Designing a minibinder against a DUF4399 domain-containing protein

The surface in question is a patch of strands and connecting loops, with a short piece of helix alongside, on a DUF4399 domain-containing protein from Pseudomonadota. It includes tryptophans, valines, leucines and glycines, along with a few polar and charged residues. The binder is a miniprotein of 63 residues.

The target sequence is: MPLALRPPFTLALVVFGCLAASTQGATDTNPPPAILPLASEVAPRIIAYPPLAEPLARGVVIIQYRTEHARIMPVFGKEAGEVSPRLGHLHVTVDDWKGTWAHTSEDPIILVGLVPGPHRILLEVADPTHKILTSTTVNFVVPATKPADAPHMDEGHAVKP

The starting binder is: MERRFKVVGNSIILEGDGKSRMLQSPKLIELYTPEELKKMSEEELIEVAREVLTEEQFRVFMS

Every structure and every effect on binding described here is computed, and none is measured. Each round mutates the parent sequence, meaning the best design so far, and is judged against it. At the outset, the binder has no reliably predicted position on the target.

Is aspartate in place of the binder's Glu55 tolerated without loss of predicted affinity? Yes, with affinity essentially unchanged. The mutation shortens an acidic side chain in the fourth helix by one carbon and keeps its charge. Neither version docks convincingly, so there are no trustworthy contacts to compare, and the parent sequence stays as it is.

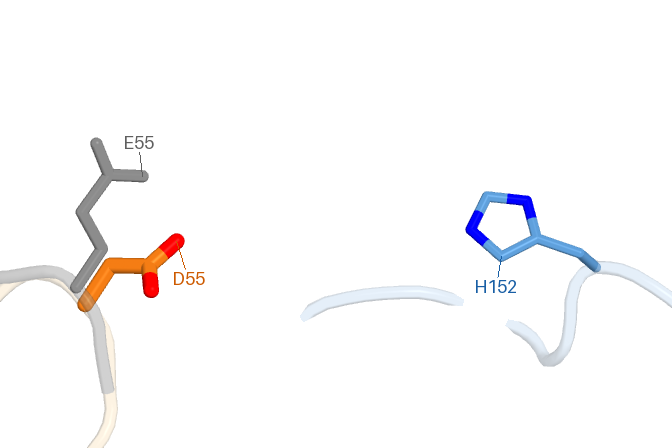
Aspartate in place of binder Glu55 near target His152, with the old side chain in gray, the new one in orange and target residues in blue. Here and below, any dashes link polar atoms that lie close in one sampled model; a bond that most other predictions lack is treated as absent in the text.

Is the variant with arginine in place of the binder's Glu47 predicted to bind more strongly than the parent sequence? No, the two are about equivalent. Reversing this charge in the third helix leaves the binder's placement as uncertain as before, and Glu47 is kept.

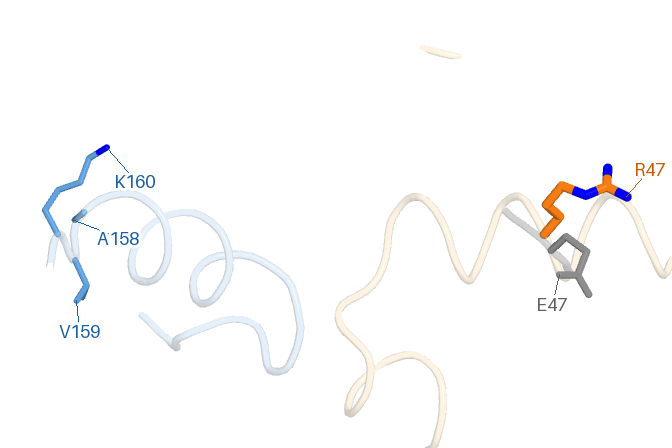
Arginine in place of binder Glu47, with target Ala158, Val159 and Lys160.

If we put aspartate in place of the binder's Glu56, should we expect an improvement? No, expect no meaningful change. This is another shortened acid in the fourth helix, again without a dependable binding mode, so it says little about what the position prefers. The starting sequence remains the parent.

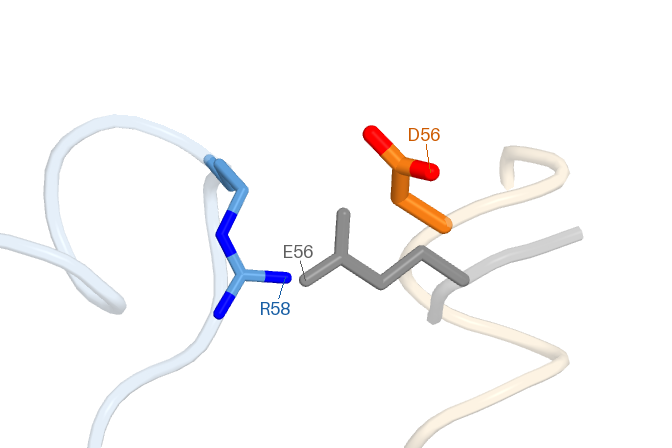
Aspartate in place of binder Glu56, with target Arg58.

Do isoleucine in place of the binder's Gln24 and asparagine in place of its Ile29 together make a better or a worse binder? A better one, by prediction, and the complex now takes a definite shape. Ile24, in the third strand, nestles against the target's Val94, Trp97 and Leu114, while its backbone forms hydrogen bonds with the backbones of target Val112 and Leu114. Asn29, in the first helix, only grazes target Trp97.

Isoleucine is nonpolar and favors strands, so it plausibly suits both this greasy patch and the pairing of backbones better than glutamine does. The mutations arrive together, however, and neither can take the credit alone. Both enter the parent sequence.

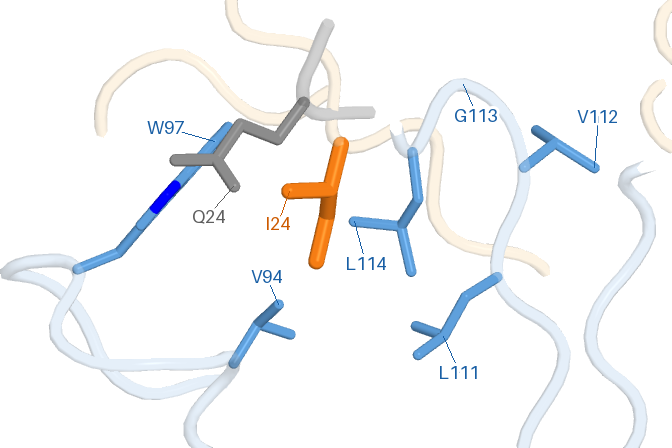
Isoleucine in place of binder Gln24, with target Val94, Trp97, Leu111, Val112, Gly113 and Leu114.

Is leucine in place of the binder's Ile12 tolerated without loss of predicted affinity? Yes, and affinity even improves. Neither side chain at this second-strand position keeps steady contact with the target, and elsewhere the binder's Thr54 stops resting on target Pro151. The contacts do not explain the gain, though leucine may fit better within the binder's own fold. Leu12 is carried forward.

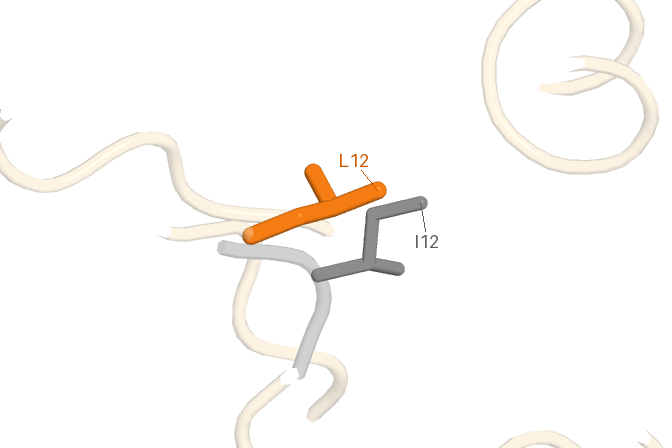
Leucine in place of binder Ile12, with no target residue close enough to be drawn.

With lysine in place of its Glu15 and aspartate in place of its Glu55, is the binder predicted to be stronger than the parent sequence? No, it is weaker. Glu15, in the second strand, lies against target Trp101, whereas Lys15 gives up that contact and merely brushes target Ala102. Asp55 gains a faint contact with target His152 where the glutamate had no steady partner, and binder Thr54 returns to target Pro151.

Losing the contact with the tryptophan is a reasonable suspect. Still, Asp55 on its own was seen only in a binder that did not dock, so the two effects cannot be cleanly separated. Both mutations are dropped.

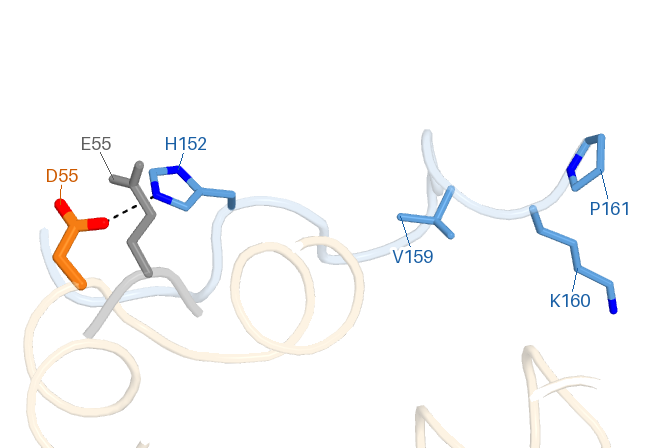
Aspartate in place of binder Glu55, with target His152, Val159, Lys160 and Pro161.

If we put isoleucine in place of the binder's Val60, should we expect an improvement? No, expect a steep decline. In the parent sequence, this fourth-helix valine sits against a target valine that happens also to be numbered 60. With isoleucine, the binder no longer finds a reliable position. The added carbon preserves the nonpolar chemistry, which suggests that the trouble is a tight fit. Valine stays.

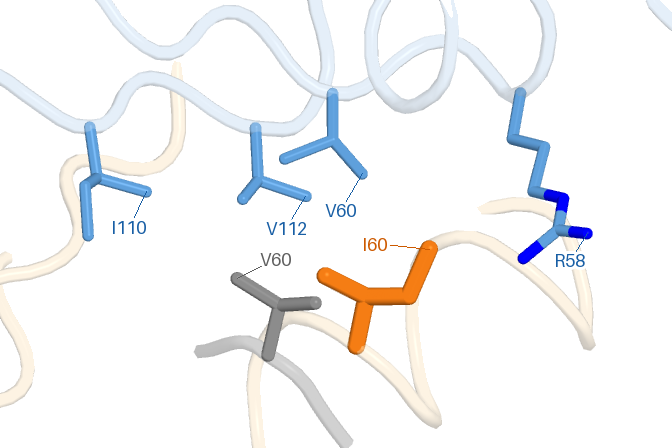
Isoleucine in place of binder Val60, with target Arg58, Val60, Ile110 and Val112.

Do leucine in place of the binder's Lys6 and lysine in place of its Arg59 make a better or a worse binder? A much worse one, in the prediction. Lys6, in the first strand, lies on target Trp101, while Arg59, in the fourth helix, has no lasting target contact. After the double mutation the docking becomes uncertain. A long, flexible lysine can drape over an aromatic ring in a way that branched leucine may not, but Arg59 could also matter to the binder's own structure. Neither mutation is kept.

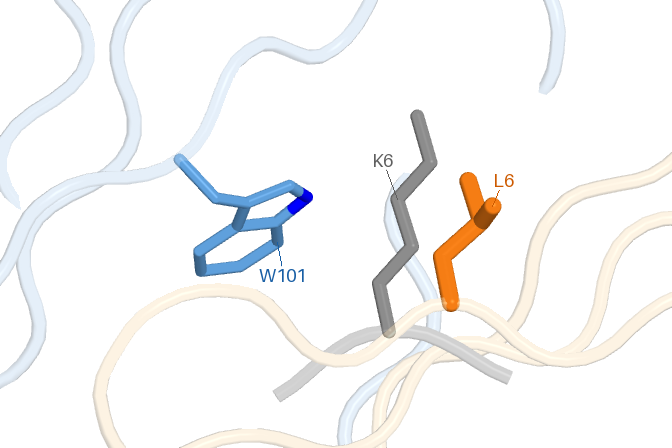
Leucine in place of binder Lys6, with target Trp101.

Is phenylalanine in place of the binder's Met22 tolerated without loss of predicted affinity? No, a great deal is lost. Met22 lies in the third strand, where its side chain meets target Trp101 and Leu111 and its backbone hydrogen-bonds to those of target Ile110 and Val112. The phenylalanine variant has no dependable binding mode. Methionine can bend to fit between its neighbors, whereas a rigid ring probably crowds them and disturbs the strand pairing. Met22 remains.

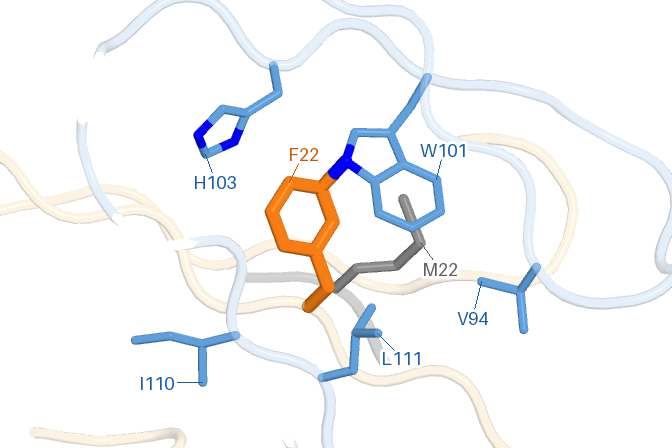
Phenylalanine in place of binder Met22, with target Val94, Trp101, His103, Ile110 and Leu111.

Is the variant with asparagine in place of the binder's Gly18 predicted to bind more strongly than the parent sequence? No, it is far weaker. Gly18 sits in the loop leading into the third strand and only skims target Asp107, yet with asparagine the whole placement becomes doubtful. So light a contact hardly accounts for that. The turn may need the backbone freedom of glycine, which is retained.

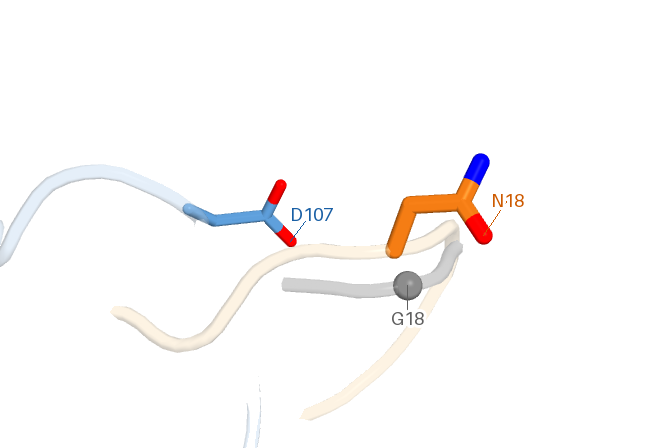
Asparagine in place of binder Gly18, with target Asp107.

If we put leucine in place of the binder's Glu55, should we expect an improvement? No, expect about the same result. Neither the acid nor the nonpolar replacement holds a steady contact with the target, which fits a position that contributes little to the interface. The parent sequence keeps Glu55.

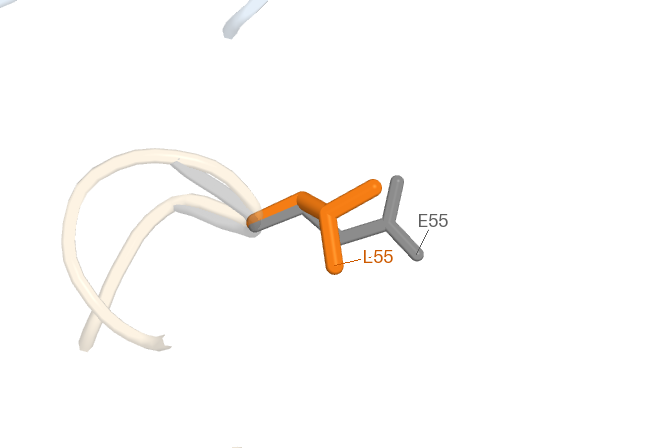
Leucine in place of binder Glu55, with the old binder laid onto the new pose and no target residue close enough to be drawn.

Does asparagine in place of the binder's Lys19, combined with leucine in place of its Glu55, make a better or a worse binder? A worse one is predicted. At the start of the third strand, Lys19 lightly touches target Asp107, and Asn19 presses against it more closely. The backbone of binder Gly18 gains a hydrogen bond to target Ser105, binder Ser20 settles on target Trp101, and position 55 still has no steady partner.

Because Leu55 alone made little difference in the same parent sequence, Asn19 is the likelier cause. A positive charge near the target's aspartate may be worth more than the added contacts. Both mutations are set aside.

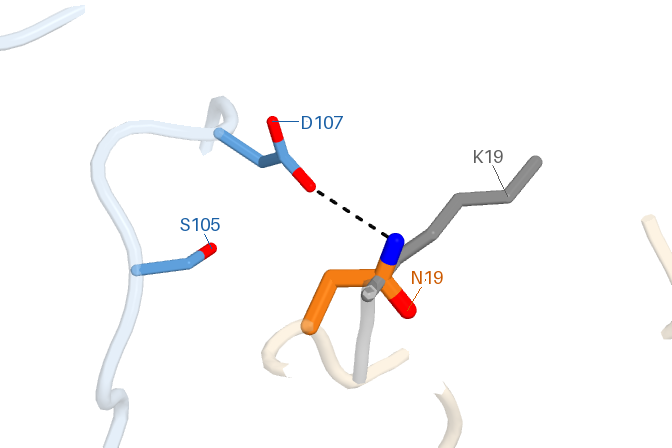
Asparagine in place of binder Lys19, with target Ser105 and Asp107.

Is glycine in place of the binder's Ser11 tolerated without loss of predicted affinity? Yes, and the prediction improves. Ser11, at the start of the second strand, has no steady target contact, while Gly11 just reaches target Trp97. That touch seems too slight to explain the gain, and removing the side chain may instead let the adjoining turn sit more comfortably. Gly11 joins the parent sequence.

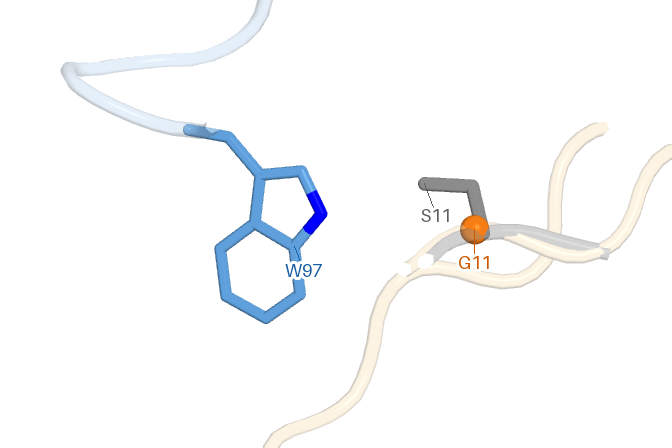
Glycine in place of binder Ser11, with target Trp97.

Is the variant with tyrosine in place of the binder's Ser25 predicted to bind more strongly than the parent sequence? No, it is much weaker. Ser25, in the loop just after the third strand, fits closely against target Gly113. Tyrosine makes only glancing contact with that glycine and with target Trp97, and a new contact between binder Val8 and target Gly99 does not make up the loss. The large ring probably cannot approach the target's backbone as serine does, so serine stays.

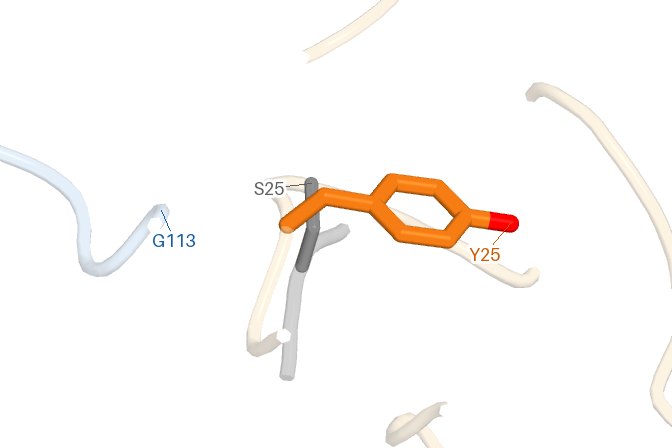
Tyrosine in place of binder Ser25, with target Gly113.

If we put valine in place of the binder's Ser20, should we expect an improvement? No, expect a large decline. In the third strand, Ser20 lightly touches target His103 and Ile110, and valine trades these contacts for packing on target Trp101. That looks attractive, so the contacts alone do not explain the result. The position may need a small or polar side chain, and Ser20 is kept.

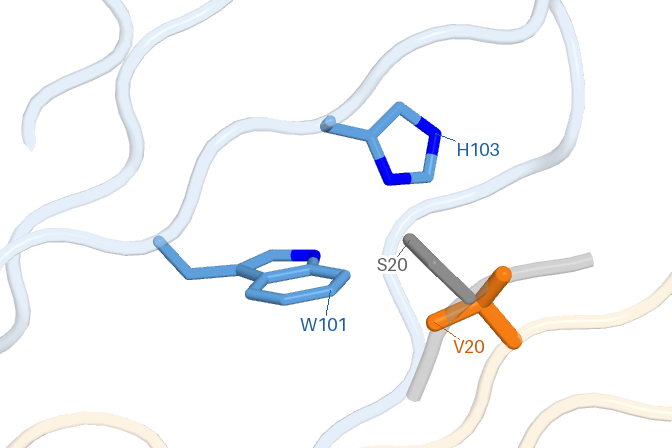
Valine in place of binder Ser20, with target Trp101 and His103.

Does phenylalanine in place of the binder's Leu14 make a better or a worse binder? A far better one, according to the prediction. Neither residue at this second-strand position has a steady contact with the target. Elsewhere, however, binder Asn10 gains a backbone-to-backbone hydrogen bond with target Lys98, and binder Ser20 comes to rest on target Trp101. The larger ring may fill out the binder's core and so position its strands better. Phe14 is adopted.

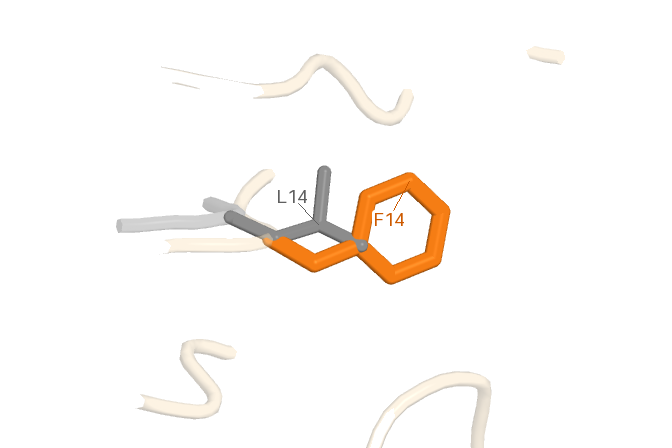
Phenylalanine in place of binder Leu14, with no target residue close enough to be drawn.

This design is the best of the run. It carries Gly11, Leu12, Phe14, Ile24 and Asn29, is predicted to bind far better than the starting binder, and has a confidently modelled interface.

Its sequence is: MERRFKVVGNGLIFEGDGKSRMLISPKLNELYTPEELKKMSEEELIEVAREVLTEEQFRVFMS

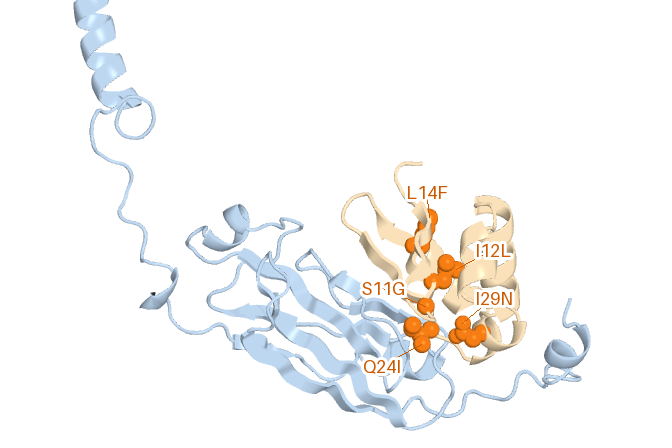
The whole final complex, with the target in pale blue, the binder in pale orange and the side chains that differ from the start as orange spheres.

What, then, does this target want from a binder? The predictions favor a strand that pairs with the backbone of target Ile110, Val112 and Leu114. On that strand they favor flexible methionine at binder position 22, against target Trp101 and Leu111, and nonpolar isoleucine at 24, against target Val94, Trp97 and Leu114. A small serine at 25 follows, hydrogen-bonding to the backbone of target Gly113.

Both target tryptophans are covered in the final model: Trp101 by binder Val8, Ile13, Glu15, Ser20 and Met22, and Trp97 by binder Asn10, Ile24, Pro26 and Asn29. Binder Leu23, Leu53, Gln57 and Phe61 gather around target Val112. From the fourth helix, Glu56 forms a salt bridge with target Arg58, Gln57 hydrogen-bonds to the backbone of target Gly59, and Val60 meets the target's Val60.

Behind the interface, the predictions favor glycine at binder position 11, leucine at 12 and especially phenylalanine at 14, probably for the shape they give the binder. They disfavor the bulkier residues tried at 18, 20, 22, 25 and 60. Less certainly, since these mutations came in pairs, they argue for keeping the binder's Lys6, Glu15 and Lys19. Above all, they favor a close fit along the paired strand, where a larger side chain or an extra contact is no guarantee of a gain.